# Substitutions in a nanobody against a Parasphingopyxis RidA family protein

Target, the RidA family protein: MHLERVHVSDDAERQLGFSQAVKVGETLWVSGAVSWDENLNPLHVGDMVGQMRQIYGALGELLKRFDRGMDAIVKETVFATDLDLALKNTEVRRDFFPDDKFPASTWVEVKRLAHPDLLLEVEIVAQL

Starting nanobody (VHH): EVQLVESGGGLVQAGGSLRLSCVASGITIGSHLMAWYRQPPGNERDWVATIWGELTVYADSVKGRFTVSRDNAKNTLYLQMNSLEPEDTATYYCWDNKNNIWGQGTLVTVSS

Predicted structure:
Amino acid sequence: MHLERVHVSDDAERQLGFSQAVKVGETLWVSGAVSWDENLNPLHVGDMVGQMRQIYGALGELLKRFDRGMDAIVKETVFATDLDLALKNTEVRRDFFPDDKFPASTWVEVKRLAHPDLLLEVEIVAQL
Amino acid sequence: EVQLVESGGGLVQAGGSLRLSCVASGITIGSHLMAWYRQPPGNERDWVATIWGELTVYADSVKGRFTVSRDNAKNTLYLQMNSLEPEDTATYYCWDNKNNIWGQGTLVTVSS
């Protein structure tokens, strides 16, 4: 089995016990992306659209490291603390998935995320 | 100007409890990723516990005995240490990830 761990913030990943992504063969398994800066402070607090753009932008930057775009995403799971608000703003995602090439997608409401200022978390599986 | 100051250390018998405090000044700790570390005499600094927002994570050696928490109104990080063992003897440091700042430490000595 060919397995490679991929890191973005080495200190935080080590402290919290996770890898940002794991590549197994040509499949990339990515930890949930949330709206935070390089020091893991939440960004766009109270701003669902801003958090969406931060998250999908960061996922795009990660995929670029493998010479792939957002169309490499085959599955996403979206966790929201206010699902009605998240669903009202799904149009934002068209800026990241051109030609309506959306992945398989699951959307659920959760009681909370790891930090109270996080409104949205998106985990993906990509085919490289 | 930015400081973390630990307190609450001291001498305690095995099985006892202590509560450490880490008071921040010059910054608001808010929801920062923060951690407690300890340095046993003559050894390297070891990770103990991390808090980030509401998330808490513990080293296996302290899980179930230690609890990290924070009080934003007092700008203070806490470490509640229960069921102390002689192996817990160390200087305890708090650390703020965002500013990469350490406190000066507070000594905990656990005697049998």

The site comprised a helical stretch of the target (D11, A12, Q15, L16) and two loop regions, W36 to N41 and R112 to L118. Numbering is sequential along each chain and follows no antibody scheme. All structures and outcomes here were computed, not measured, and real binding may differ. Each trial made substitutions in the baseline, the best binder up to that point.

## Trial 1: L33D

Binder L33, in CDR1, packed against target A12, L16 and L40. The predicted grip of the L33D variant loosened. It had no reliable pose, plausibly because burying a charge among nonpolar side chains is costly. L33 stayed.

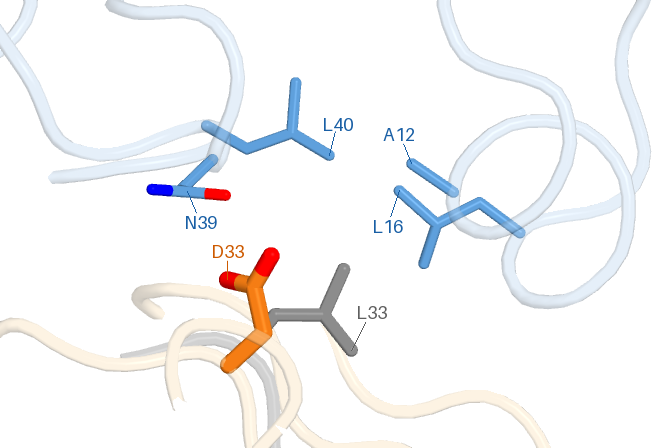
L33D overlaid on the earlier pose, with the old side chain gray, the new one orange, and target A12, L16, N39 and L40 blue. Throughout, dashed lines are the polar contacts of just the one model drawn; only those that persist from model to model count as bonds in the text.

## Trial 2: T50Y

Binder T50, in CDR2, hydrogen-bonded to target Q15, as did the binder's framework residues Y37 and W47. When it came to T50Y, modelled binding got worse. The variant could not be placed with confidence; tyrosine may have crowded this polar cluster. T50 was retained.

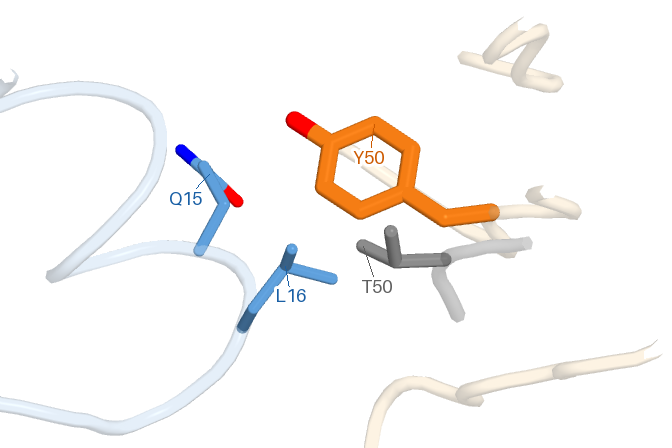
T50Y beside target Q15 and L16.

## Trial 3: K98F and N100D

In CDR3, binder K98 rested against target N41, while binder N100 had no consistent contact. The computed interaction suffered with K98F and N100D. No dependable pose emerged to explain why, and neither substitution could be singled out. Both were dropped.

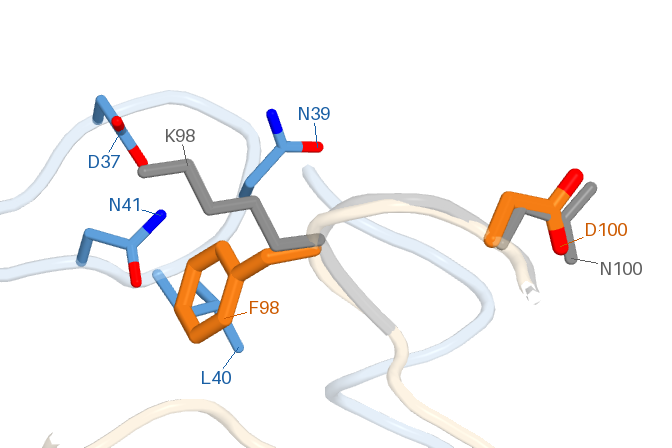
K98F and N100D overlaid on the earlier pose, near target N39, L40 and N41.

## Trial 4: L33F and N97R

Binder L33 lay against target A12, L16 and L40, and binder N97, in CDR3, hydrogen-bonded to the backbone of target N39. With L33F and N97R, the predicted grip tightened greatly, and both entered the baseline.

F33 covered the same nonpolar patch. R97 formed a salt bridge with target D11 and leaned on target N39, while binder W52 gained contact with target L118. A broader hydrophobic surface and a new charge pair probably helped, though this trial could not separate them.

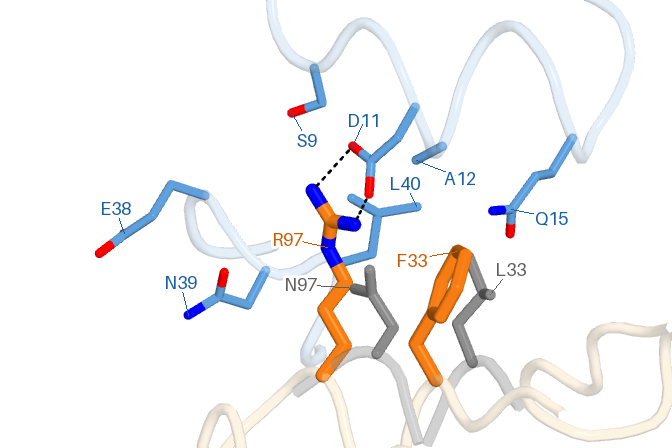
L33F and N97R among target D11, A12, N39 and L40.

## Trial 5: V57N

Binder V57, in CDR2, touched target L16. With V57N, predicted binding stayed about where it was. N57 hydrogen-bonded to the backbone of target Q15, and binder F33 and T50 gained packing against that glutamine. Binder W52 picked up target L16 but lost target A114, so gains and losses may have cancelled. The baseline kept V57.

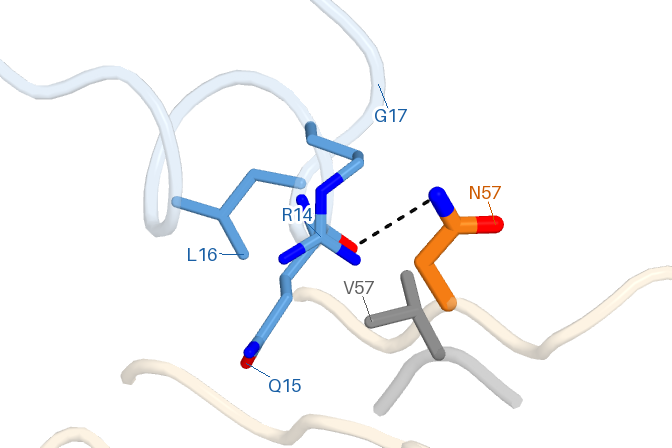
V57N beside target Q15 and L16.

## Trial 6: E54Y

Binder E54, in CDR2, had initially formed a salt bridge with target R112, but in the baseline it only grazed target P116. The modelled interaction benefited from E54Y, which was carried forward.

Y54 lay across target R112, A114, H115 and P116, with a hydrogen bond between its backbone and that of A114. Binder S31 also reached target P116. The ring seemingly gave this loop a surface that glutamate had not.

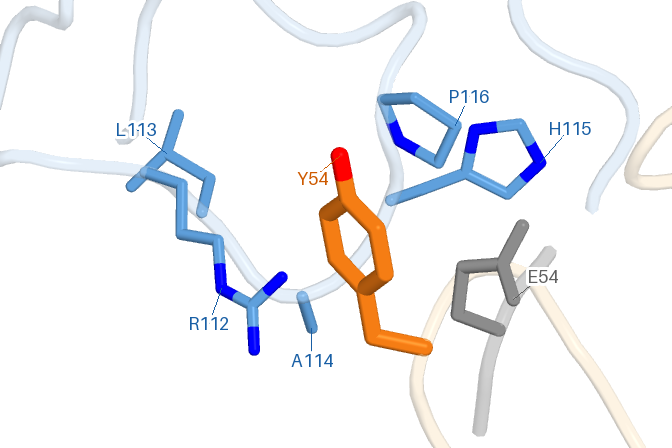
E54Y alongside target R112 to P116.

## Trial 7: Y54F

Binder Y54 contacted target R112 and A114 to P116. The predicted grip of the Y54F variant loosened sharply. Yet F54, lacking only the hydroxyl, kept the same packing partners and backbone bond, so the contacts did not explain the loss. Y54 stayed.

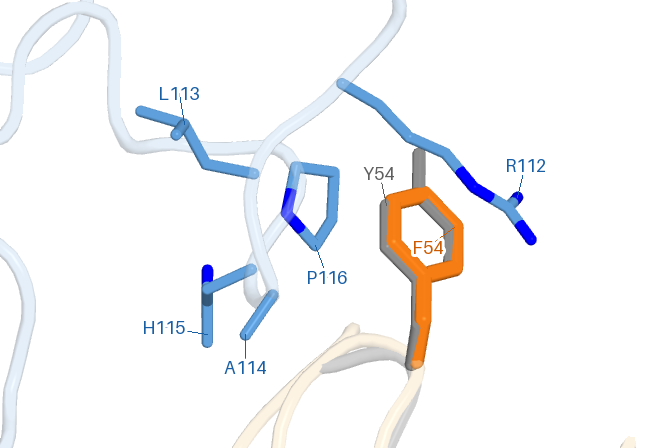
Y54F alongside target R112 to P116.

## Trial 8: S31D

Binder S31, in CDR1, touched target H115 and P116 and hydrogen-bonded to H115 through its own backbone. As for S31D, computed binding was essentially unchanged. D31 made the same contacts, presumably because a backbone bond asks little of the side chain. S31 remained.

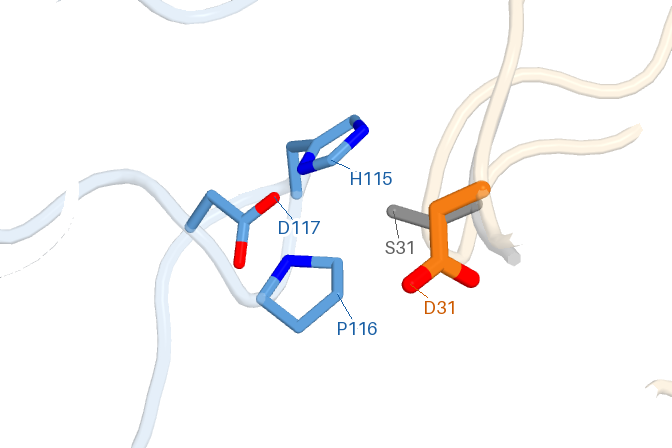
S31D near target H115, P116 and D117.

## Trial 9: V57N

Binder V57 still rested on target L16, in a baseline now carrying Y54. The predicted interaction benefited from V57N, and it was adopted.

N57 again bonded to the backbone of target Q15, with the same added packing by binder F33, T50 and W52. This time W52 did not lose target A114. Perhaps Y54 steadied that side of CDR2, which would make the value of N57 depend on its neighbours.

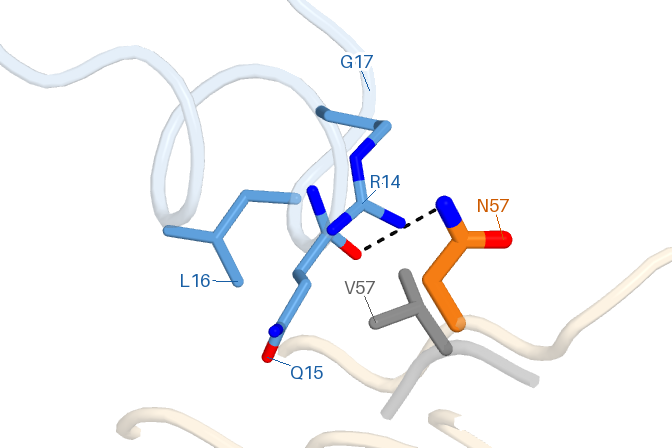
V57N beside target R14 to G17.

## Trial 10: G53L

Binder G53, in CDR2, lightly brushed target A114, H115 and P116. The modelled grip of the G53L variant loosened greatly, and no credible pose was found. Leucine may have lacked room, or the turn may have needed glycine's backbone freedom. G53 was kept.

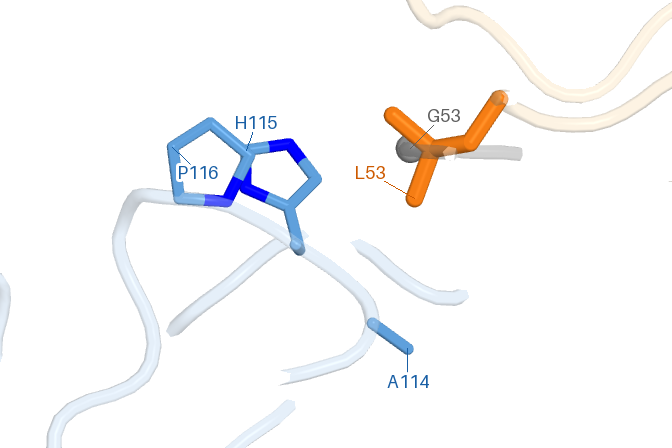
G53L facing target A114, H115 and P116.

## Trial 11: R97Q

Binder R97 paired with target D11, packed against target N39 and hydrogen-bonded to the N39 backbone. When it came to R97Q, predicted binding got worse. Q97 preserved both N39 contacts but not the salt bridge, which suggested that the charge mattered. R97 stayed.

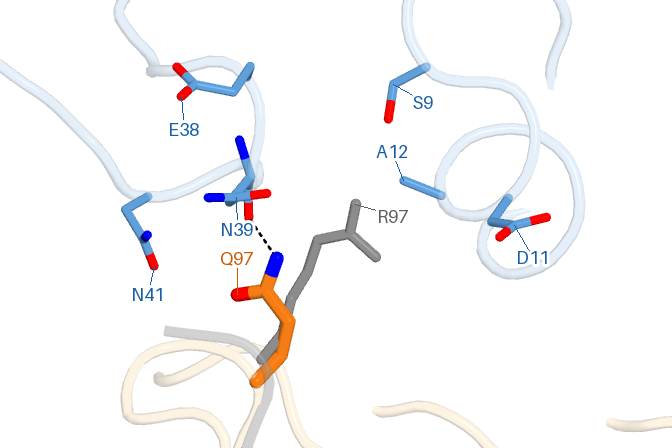
R97Q near target D11 and N39.

## Trial 12: S31G

Binder S31 sat against target H115 and P116. The computed interaction was largely unaffected by S31G. G31 gave up the packing but kept its backbone bond to target H115, again implying a minor role for the side chain. The baseline did not change.

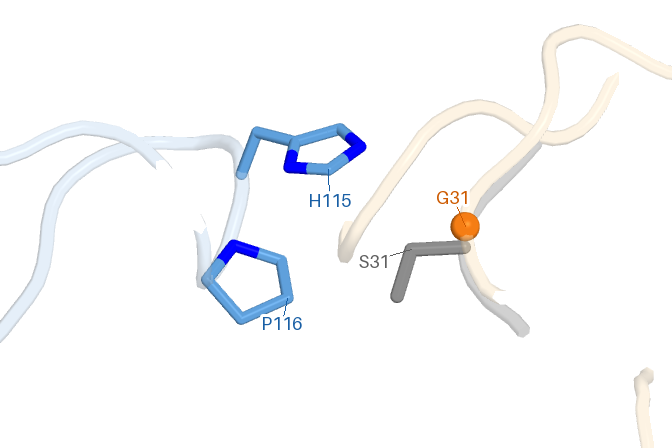
S31G beside target H115 and P116.

## Trial 13: G53S and R97Y

Binder G53 skimmed target A114 to P116, while binder R97 held target D11 and N39. With G53S and R97Y, the predicted grip loosened greatly, and neither was kept.

S53 bonded to the backbone of target A114 and touched target H115, but Y97 retained only packing against target N39. Binder S31 lost its bond to target H115 and its contact with target P116, and binder F33 lost target L16. These scattered losses suggested a shifted interface, for which either substitution could have been responsible.

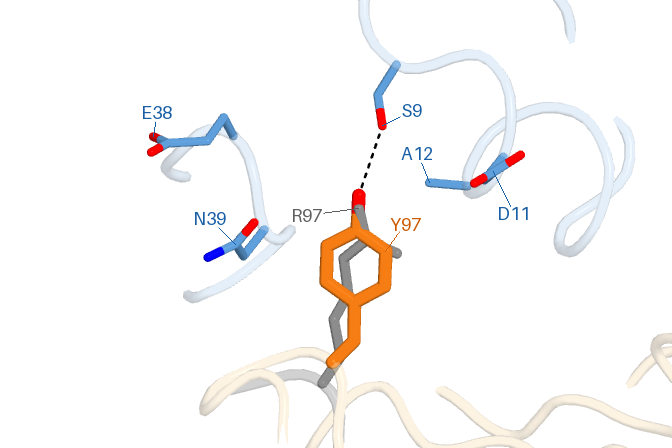
R97Y near target D11 and N39.

## Trial 14: G53R

Binder G53 made only glancing contact with target A114 to P116. With G53R, modelled binding got much worse. The pose was uncertain, consistent again with a position that had little room or needed glycine's flexibility. G53 remained.

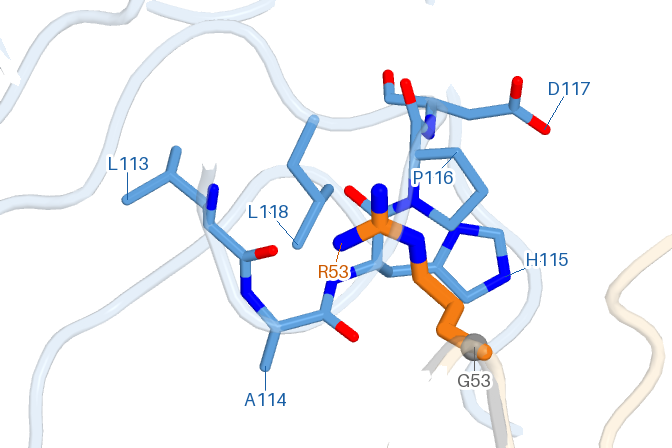
G53R overlaid on the earlier pose, by target L113 to L118.

## Trial 15: R97G

Binder R97 spanned target D11 and N39. The predicted interaction suffered with R97G. G97 scarcely reached target N39, and binder F33 lost target L16. The missing salt bridge was again a likely cause, and R97 was retained.

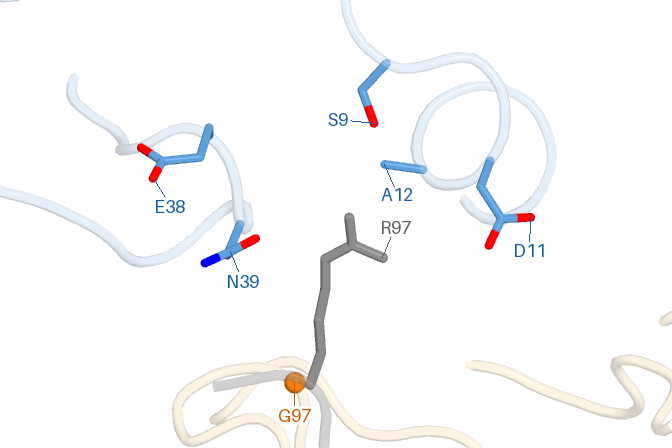
R97G near target D11, A12 and N39.

## Trial 16: R97L

R97L removed the charged group with which binder R97 met target D11, next to its contacts with target N39. The computed grip loosened. L97 still packed against N39 but made neither polar contact, so nonpolar bulk apparently could not replace arginine. R97 stayed.

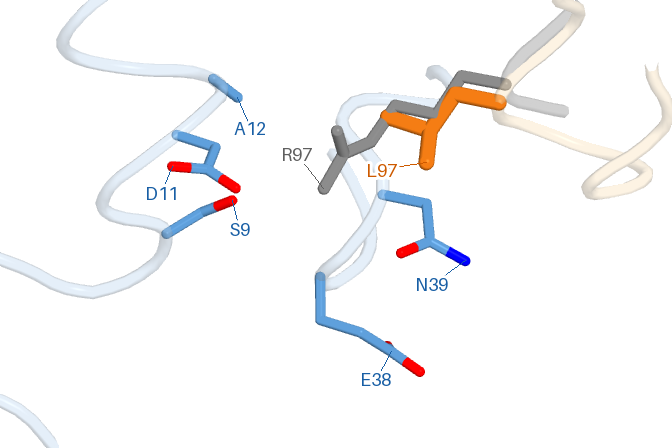
R97L near target D11, E38 and N39.

## Trial 17: T50N and G53D

Binder T50 bonded to and packed against target Q15, and binder G53 bordered target A114 to P116. As for T50N with G53D, predicted binding got far worse, with no trustworthy pose. This resembled the other glycine replacements, although T50N may also have contributed. Both were discarded.

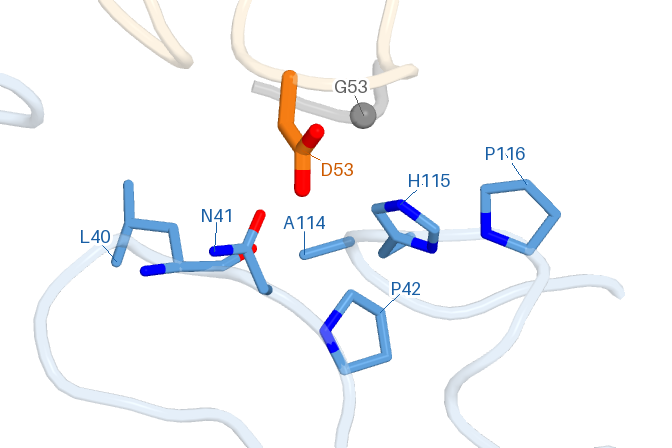
G53D with target L40 to P42 and A114 to P116.

## Trial 18: Y54N

Binder Y54 covered target R112 and A114 to P116. The modelled interaction suffered with Y54N. N54 kept the backbone bond to target A114 but lost the packing. That loss may have mattered, but packing could not be the whole explanation, since phenylalanine had preserved it and suffered a larger setback. Y54 remained.

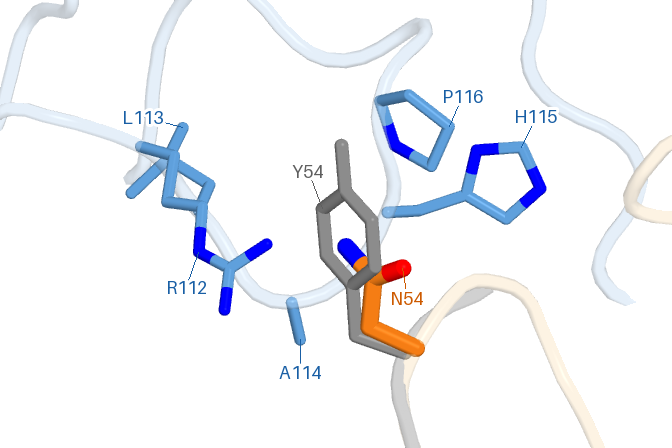
Y54N alongside target R112 to P116.

## Trial 19: F33Q and Y54D

Binder F33 contacted target A12, Q15, L16 and L40, and binder Y54 lay along the target loop around A114. With F33Q and Y54D, the predicted grip loosened greatly, and the binder could not be reliably placed. Trading two rings for polar groups probably removed too much packing, though their shares were unresolved. Neither was adopted.

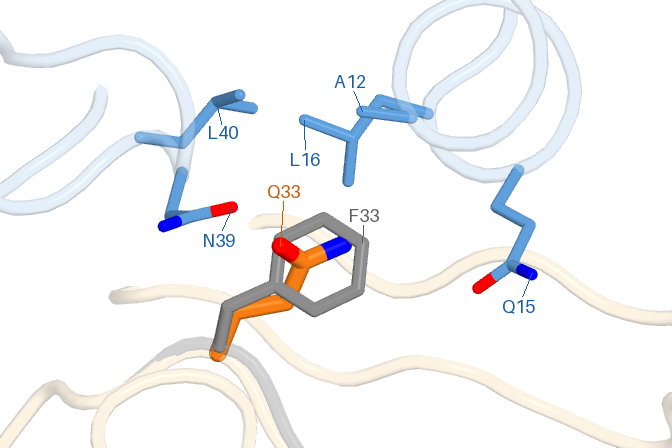
F33Q overlaid on the earlier pose, among target A12, Q15, L16 and L40.

## The final design

The best design carried L33F, E54Y, V57N and N97R. It was predicted to bind far better than the start, with moderate confidence in the modelled interface.

Final sequence: EVQLVESGGGLVQAGGSLRLSCVASGITIGSHFMAWYRQPPGNERDWVATIWGYLTNYADSVKGRFTVSRDNAKNTLYLQMNSLEPEDTATYYCWDRKNNIWGQGTLVTVSS

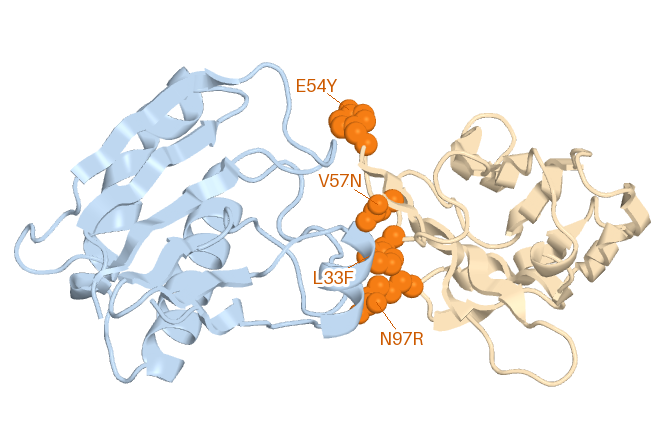
The final complex, with the target pale blue, the binder pale orange and the substituted side chains as orange spheres.

## What this target wants from a binder

The predictions favored a hydrophobic side chain at binder position 33, over target A12, L16 and L40, although phenylalanine was only introduced together with R97. At position 97 they favored arginine, probably for its charge opposite target D11. At position 54 they preferred tyrosine over glutamate, asparagine and even phenylalanine.

Around target Q15, the favored design supplied hydrogen bonds from binder Y37, W47, T50 and N57, the last helping only once Y54 was present. Binder W52, never varied, bridged the helix and both loop regions. Position 31 tolerated serine, aspartate or glycine, apparently because its bond came from the backbone.

The predictions argued against replacing binder G53, placing aspartate at 33 or tyrosine at 50, removing the charge at 97, and combining K98F with N100D.